The starting design is a 121-residue nanobody that sits against a largely helical face of its target, the MTTase N-terminal domain of the ribosomal protein uS12 methylthiotransferase RimO from Thermodesulfovibrio yellowstonii.

Target sequence: KNFTVITLGCPKNTVDSRHLIDALTKEGFYYVEEFKKADFVFINTCCFINDAKEESIDEILTAAKFKIDRKLIVFGCLSKRYGKELEKEIPEIDAVFGVDEKDKIIDYIKQFSK

Starting nanobody: EVQLVESGGGLVQAGGSLRLSCAASGFTVESGGMDWYRQAPGKQRVVVASIRKRLGDLYSNSVKGRFTISRDNAKNTVYLQMNSLKPEDTAVYYCAARLLPRGGPGYYDYWGQGTQVTVSS

In silico complex, binder last:
Amino acid sequence: KNFTVITLGCPKNTVDSRHLIDALTKEGFYYVEEFKKADFVFINTCCFINDAKEESIDEILTAAKFKIDRKLIVFGCLSKRYGKELEKEIPEIDAVFGVDEKDKIIDYIKQFSK
Amino acid sequence: EVQLVESGGGLVQAGGSLRLSCAASGFTVESGGMDWYRQAPGKQRVVVASIRKRLGDLYSNSVKGRFTISRDNAKNTVYLQMNSLKPEDTAVYYCAARLLPRGGPGYYDYWGQGTQVTVSS
């Protein structure tokens, strides 16, 4: 199964995204750069400044519009602060996880490897 | 203050090509995201293409491989190159921007007036 990680906002999120990519690759999933090739799309969100928050929400909404035969997973600091609102307002989101919940993300995704 | 003006529509034979333009003012297309939607008679308005900084260019299944969205940041303009046109592509085409204005109640979608594309068989 192919996955991609869209890293938004702060340079700090690059490290978190790298860690997730490494962990999922270790579990036998294949990283792809292109959204259109991915079965799982992870969006690593940022809410540090208003522009980064706006970018994060817009990227999620756009991914939701083009969600066909794929899972949309949102994580990062916007998810931590606004997770319930995101799930309510954007039903296309399959799962929301906080910054510190990488192990839960892995457990969630492994249910689809079989 | 935000304005989107579409142009480039018209009548074209099946298999032909058109390029739509969307001139934007009141914001920069480089910093924002832009969409093309279409609305066929009696149908709901649906997205056909989007361009975003991180997601790149995205297409609905019905236009994938035939349409290309692009932008010219110097002209603050977004394009939709439509190739291999089919009668089912007949619709009013709209460009749209989704912006979160400061102090507002939420996101606003800004729309152009639309440009008619008619593809004859």

All structures and binding changes here are computational predictions, not observations. Numbering runs sequentially along each chain, not by an antibody scheme, and residues belong to the binder unless marked as the target's.

CDR2 supplies most of the starting interface. Arg52 and Arg54 form salt bridges with target Asp58 and Glu55 respectively, while Leu55 and Leu58 cover a patch including target Ile6, Phe35 and Phe66. In the framework, Tyr37 hydrogen-bonds to target Lys65 and Val47 rests on target Phe66. Each candidate is compared with the parent sequence, meaning the best design so far.

Q: True or false: relative to the starting design, p.Leu58Gly/p.Leu100Tyr would favor binding.

A: False; it is predicted to disfavor binding strongly, and no reliable pose emerges. Glycine removes the CDR2 side chain covering target Phe35 and Phe66, while tyrosine enlarges a CDR3 residue that only grazes target Glu54. Lost hydrophobic packing is a plausible cause, but neither mutation is tested alone.

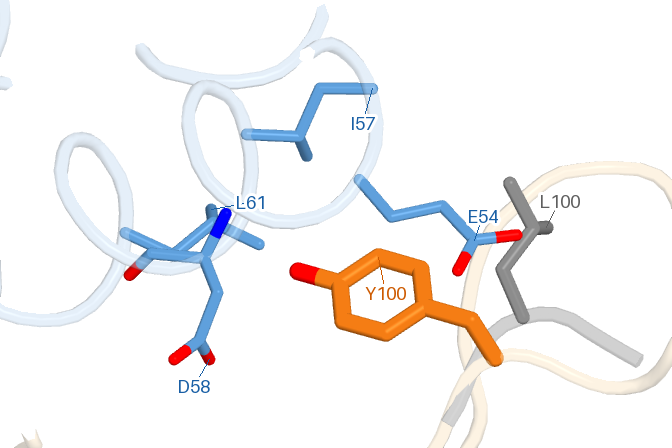
Close-up of p.Leu100Tyr, with the old side chain gray, the new one orange, and target Glu54, Ile57, Asp58 and Leu61 blue. The close-ups each come from a single predicted structure, whose polar contacts are dashed; the text goes by what most predictions agree on, which may be fewer bonds.

Q: Should I prioritize p.Arg52Ser when choosing which binders to make?

A: Yes; predicted binding rises, and this becomes the parent sequence. Arg52 pairs with target Asp58 and hydrogen-bonds to target Thr62, but lies near the like charge of target Lys65. Serine still touches target Thr62 and hydrogen-bonds to target Glu59. The backbones of Gly33 and Lys53 gain bonds to target Asp58 and Glu59 respectively, suggesting that less bulk and repulsion let the loops settle.

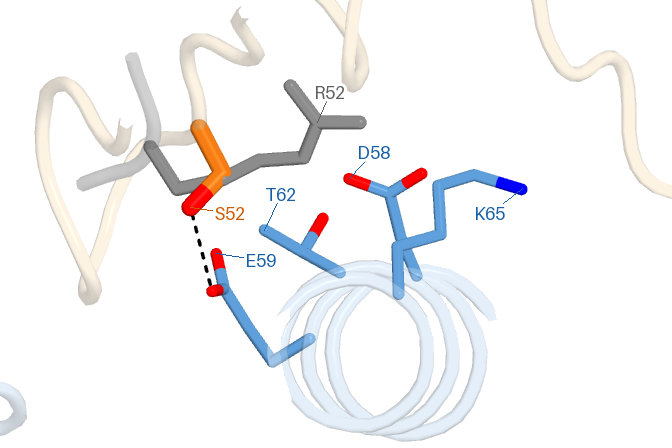
Close-up of p.Arg52Ser with target Asp58, Glu59, Thr62 and Lys65.

Q: What is the expected affinity change for p.Ser52Gly?

A: A decrease, so Ser52 stays. Glycine loses both the hydrogen bond to target Glu59 and the packing against target Thr62. Smallness alone appears insufficient; the hydroxyl probably matters.

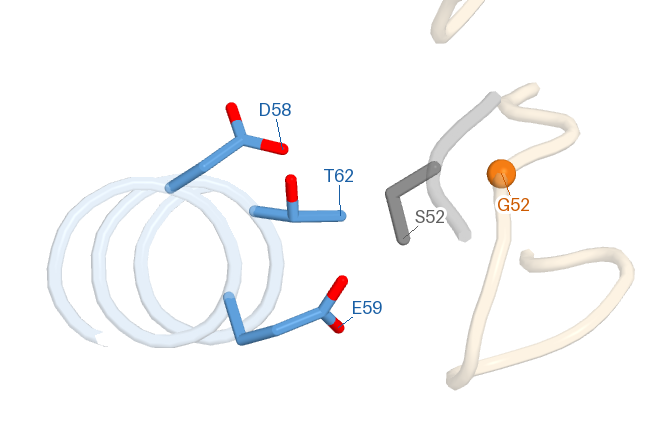
Close-up of p.Ser52Gly with target Asp58, Glu59 and Thr62.

Q: True or false: p.Gly32Ala/p.Arg54Phe/p.Leu55Phe would favor binding.

A: False; predicted binding falls sharply, and the candidate, with no dependable pose, is dropped. In the parent sequence, Gly32 of CDR1 skims target Asp58, Arg54 bonds to target Glu55 and the target Thr7 backbone, and Leu55 fits among target Ile6, Phe35, Thr62 and Ala63. Phenylalanine cannot reproduce arginine's polar contacts, and adjacent rings may crowd the site.

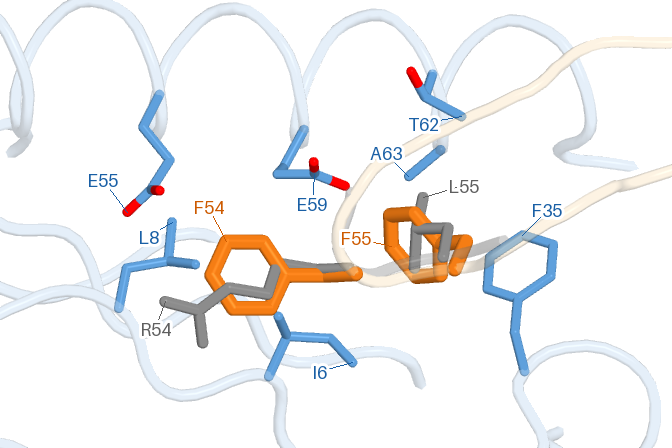
Close-up of p.Arg54Phe/p.Leu55Phe with target Ile6, Leu8, Phe35, Glu55 and Glu59.

Q: Should I prioritize p.Gly33Arg/p.Ser50Arg/p.Tyr107Leu?

A: No, deprioritize it; modelled binding falls. Arg33 in CDR1 replaces a backbone bond to target Asp58 with a salt bridge. Arg50 in CDR2 keeps serine's contact with target Phe66 and adds a bond to target Thr62, while CDR3 position 107 moves from target Leu61 to target Asp58. However, the pose shifts, and Asp35 and Tyr37 lose target Lys65. The new contacts may not repay that displacement.

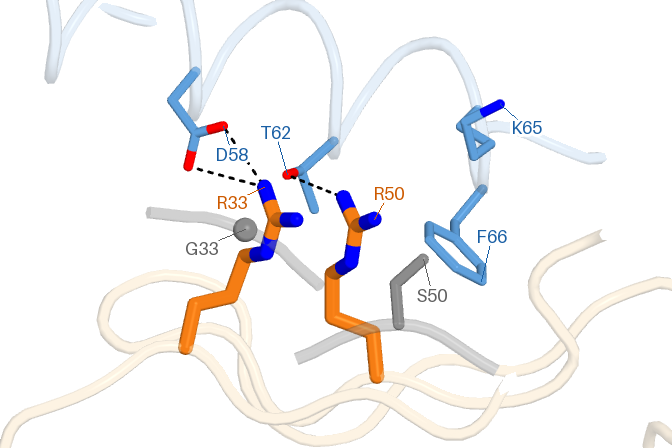
Close-up of p.Gly33Arg/p.Ser50Arg with target Asp58, Thr62, Lys65 and Phe66.

Q: What is the expected affinity change for p.Ser52Asp/p.Leu100Asp?

A: A large decrease, with no trustworthy pose, so the parent sequence stands. Ser52 bonds to target Glu59, and Leu100 lies against target Glu54 and Ile57. Both replacements would bring negative charge to an acidic helix, making repulsion a likely explanation.

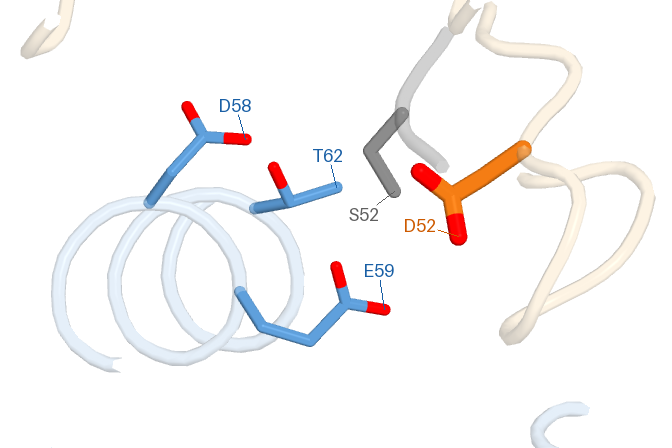
Close-up of p.Ser52Asp with target Asp58, Glu59 and Thr62.

Q: True or false: p.Leu100Pro/p.Arg102Pro/p.Pro105Ile would favor binding.

A: False; computed binding is about the same, and these CDR3 mutations are not adopted. Pro100 keeps target Glu54 but releases target Ile57, which Ile105 picks up alongside the existing contacts with target Tyr82, Glu85 and Leu86. Pro102 gives up only glancing contacts with target Asn50 and Glu54. Gains and losses may cancel.

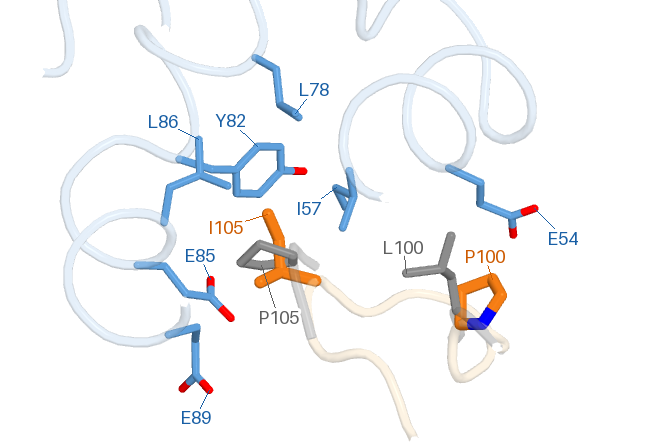
Close-up of p.Leu100Pro/p.Pro105Ile with target Glu54, Ile57, Tyr82, Glu85 and Leu86.

Q: Should I prioritize p.Gly32Ser/p.Leu55Val/p.Leu58Val?

A: There is no particular reason to; predicted binding hardly changes, and the parent sequence stays. Ser32, like glycine, grazes target Asp58. Val55 loses target Ile6 and Ala63, while Val58 still covers target Phe35 and Phe66. Shorter hydrophobic side chains seem tolerable, perhaps helped by new contacts from Ser52 and Arg98 to target Thr62.

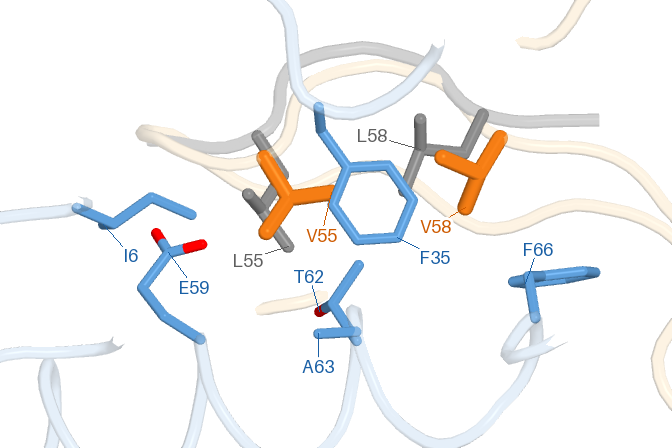
Close-up of p.Leu55Val/p.Leu58Val with target Ile6, Phe35, Thr62, Ala63 and Phe66.

Q: What is the expected affinity change for p.Leu100Pro/p.Pro105Ile/p.Gly106Lys?

A: An increase, and all three mutations carry forward. Contact with target Ile57 again passes from position 100 to Ile105, which also reaches target Glu89. Gly106 has no steady partner, whereas Lys106 just touches target Glu89. The earlier neutral candidate shares the other two mutations, hinting that lysine helps through charge attraction, although that candidate also alters Arg102.

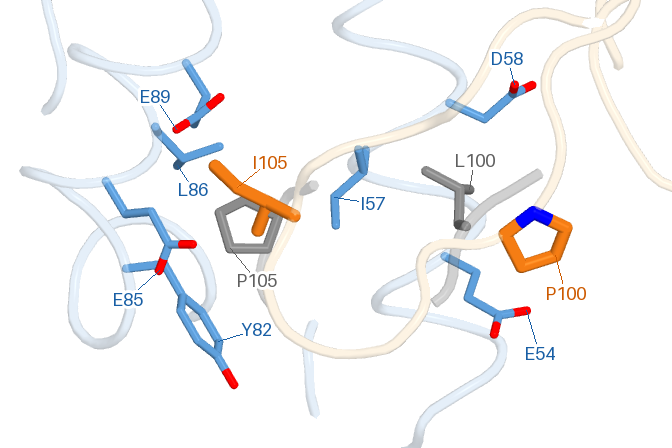
Close-up of p.Leu100Pro/p.Pro105Ile with target Glu54, Ile57, Tyr82, Leu86 and Glu89.

Q: True or false: p.Arg54Gly/p.Gly56Thr/p.Tyr107Phe would favor binding.

A: True, by prediction, and this becomes the parent sequence. Gly54 gives up arginine's contacts with target Thr7 and Leu8, but Thr56 gives a previously idle CDR2 position a hydrogen bond to target Glu59. Phe107 loses tyrosine's bond to the target Glu54 backbone and lies along target Glu54, Ile57, Asp58 and Leu61. Salt bridges also appear from Asp35 to target Lys65 and from Lys53 to target Asp51. No single mutation can be credited.

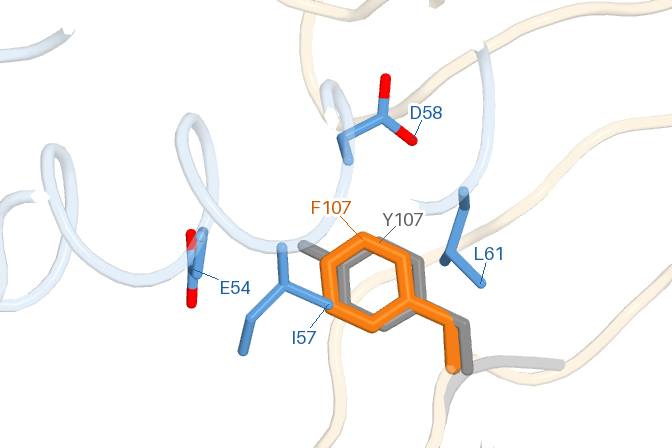
Close-up of p.Tyr107Phe with target Glu54, Ile57, Asp58 and Leu61.

Q: Should I prioritize p.Arg98Asn/p.Gly104Asp/p.Lys106Tyr?

A: No, set it aside; predicted binding falls steeply. In CDR3, Asn98 bonds to target Lys65 but loses arginine's bonds to target Asp58 and Thr62. Tyr106 trades the salt bridge Lys106 now makes with target Glu89 for a hydrogen bond to target Glu85. Asp104, unlike glycine, bonds to target Lys53 and Tyr82, yet the lost charge pairs probably outweigh this.

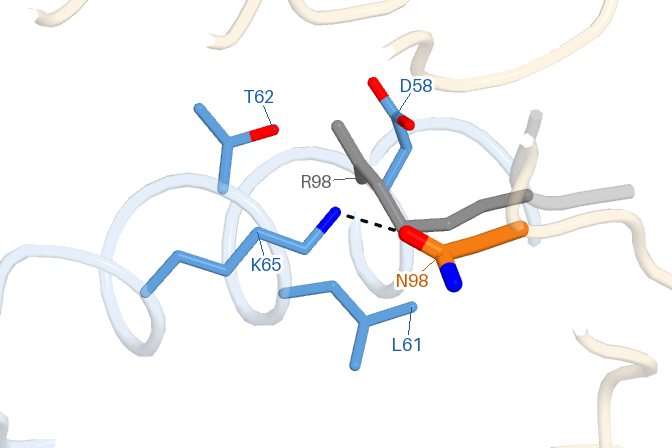
Close-up of p.Arg98Asn with target Asp58, Leu61, Thr62 and Lys65.

Q: What is the expected affinity change for p.Gly54Arg/p.Leu55Gly?

A: An increase, giving a new parent sequence. Where Gly54 scarcely reaches the surface, arginine regains target Leu8 and the target Thr7 backbone and forms a salt bridge with target Glu59. Leu55 has no steady contact by this stage, so removing its side chain probably costs little. The earlier gain may therefore have come despite losing Arg54.

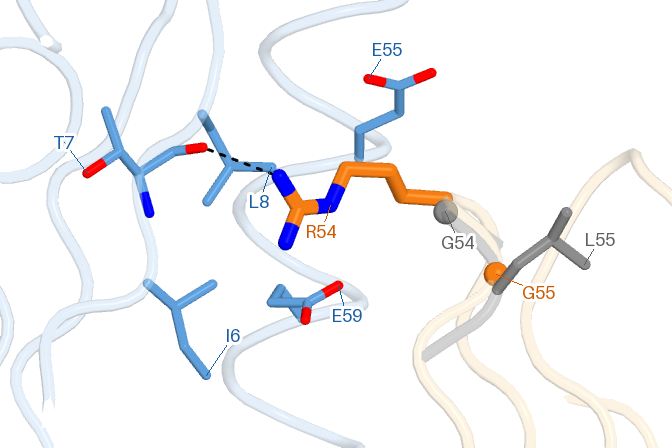
Close-up of p.Gly54Arg/p.Leu55Gly with target Thr7, Leu8, Glu55 and Glu59.

Q: True or false: p.Gly104Trp/p.Lys106Met/p.Phe107Trp would favor binding.

A: False; it is expected to disfavor binding and is not kept. Trp107 touches the same residues as phenylalanine, and Met106 loses the salt bridge to target Glu89. Trp104 replaces a barely engaged glycine and lies against target Ile57 and Tyr82, which Ile105 loses, suggesting competition for one patch.

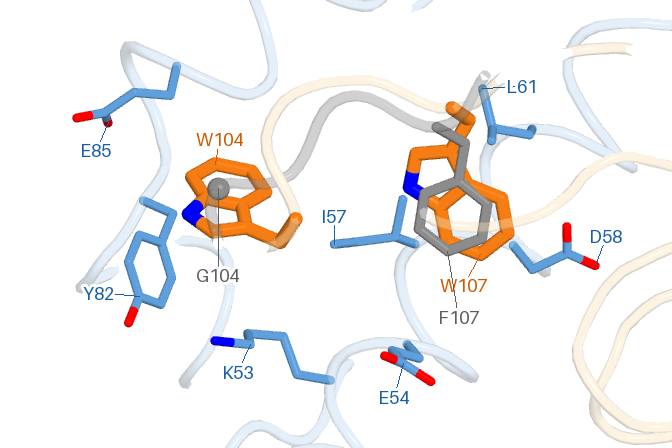
Close-up of p.Gly104Trp/p.Phe107Trp with target Glu54, Ile57, Leu61, Tyr82 and Glu85.

Q: Should I prioritize p.Gly32Asn/p.Lys53Arg?

A: Not especially; modelled binding is essentially unchanged, so the parent sequence remains. Asn32 loses a faint contact with target Asp58. Arg53 keeps lysine's salt bridge to target Asp51 and adds one to target Glu54, but Arg54 loses its bond to target Thr7, possibly an even trade.

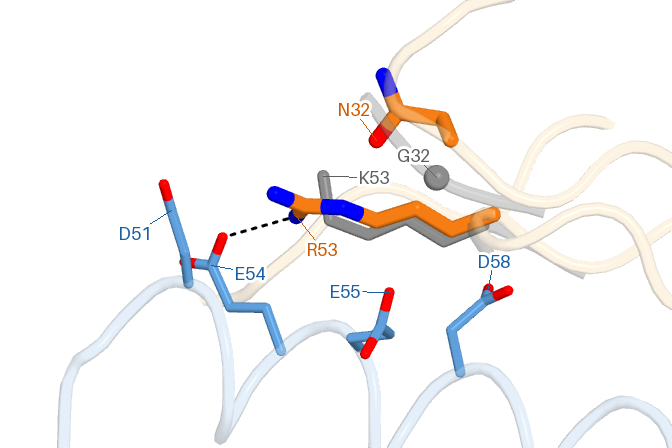
Close-up of p.Gly32Asn/p.Lys53Arg with target Asp51, Glu54, Glu55 and Asp58.

Q: What is the expected affinity change for p.Arg54Leu?

A: A decrease, so Arg54 stays. Leucine still touches target Glu55 and Glu59 but makes neither the salt bridge nor the bond to target Thr7, and neighboring Lys53 loses target Asp51. This single mutation suggests that arginine's charge and reach matter beyond packing.

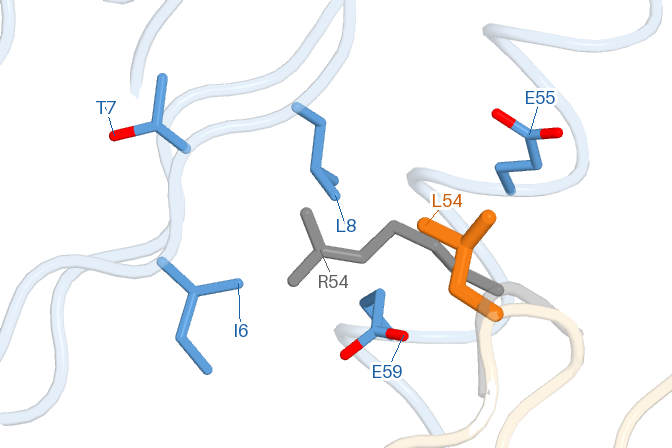
Close-up of p.Arg54Leu with target Thr7, Leu8, Glu55 and Glu59.

Q: True or false: p.Gly33Tyr/p.Asp35Glu/p.Arg98Gln would favor binding.

A: False; predicted binding is far weaker, with no reliable placement, and the candidate is dropped. In the parent sequence, the Gly33 backbone and Arg98 hold target Asp58, while Asp35 pairs with target Lys65. Added bulk, a longer acid and a lost positive charge could each disrupt this network.

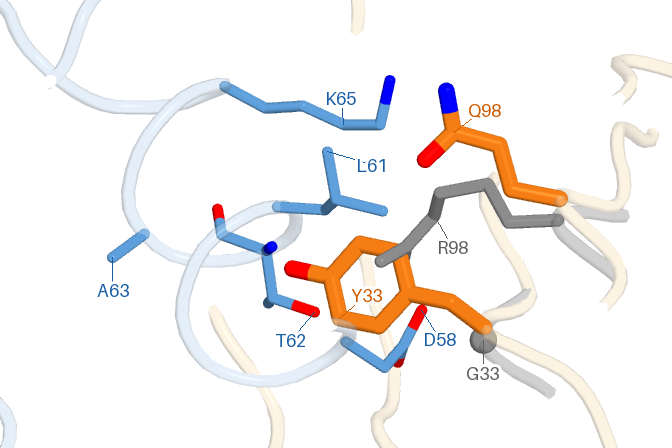
Close-up of p.Gly33Tyr/p.Arg98Gln laid onto the parent sequence's pose, with target Asp58, Leu61, Thr62 and Lys65.

The best design overall carries p.Arg52Ser/p.Leu55Gly/p.Gly56Thr/p.Leu100Pro/p.Pro105Ile/p.Gly106Lys/p.Tyr107Phe. It is predicted to bind far better than the start, with a confidently modelled interface.

Final nanobody: EVQLVESGGGLVQAGGSLRLSCAASGFTVESGGMDWYRQAPGKQRVVVASISKRGTDLYSNSVKGRFTISRDNAKNTVYLQMNSLKPEDTAVYYCAARLPPRGGIKFYDYWGQGTQVTVSS

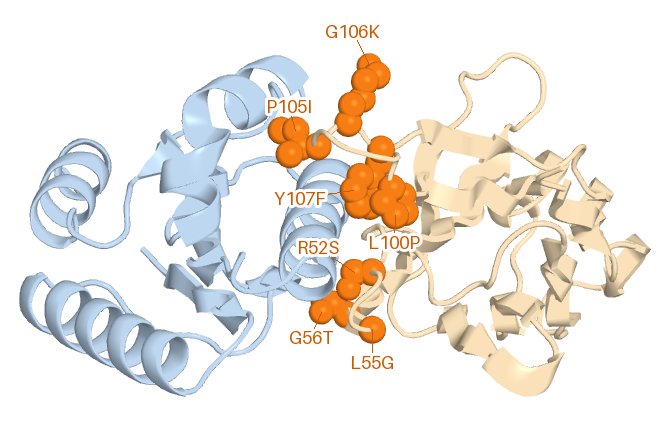
The whole final complex, with the target pale blue, the binder pale orange, and side chains that differ from the start as orange spheres.

The predictions favor a binder that meets the target's acidic helix with positive charges and hydrogen-bond donors: lysine or arginine at 53, arginine at 54 and 98, and small hydroxyl side chains at 52 and 56. Ser52 and Arg54 have the clearest support, since they are tested alone.

Around this center, the favored designs place leucine or valine at 58 over target Phe35 and Phe66, Ile105 by target Ile57 and Tyr82, and Phe107 along the helix. Lys106 pairs with target Glu89, while Asp35 and Tyr37 hold target Lys65.

The predictions discourage glycine or arginine at 52 and hydrophobic replacements for Arg54. Less certainly, because the mutations come in groups, they also discourage acids at 52 and 100, glycine at 58, neutral replacements for Arg98, and bulky residues at 33, 50 or 104.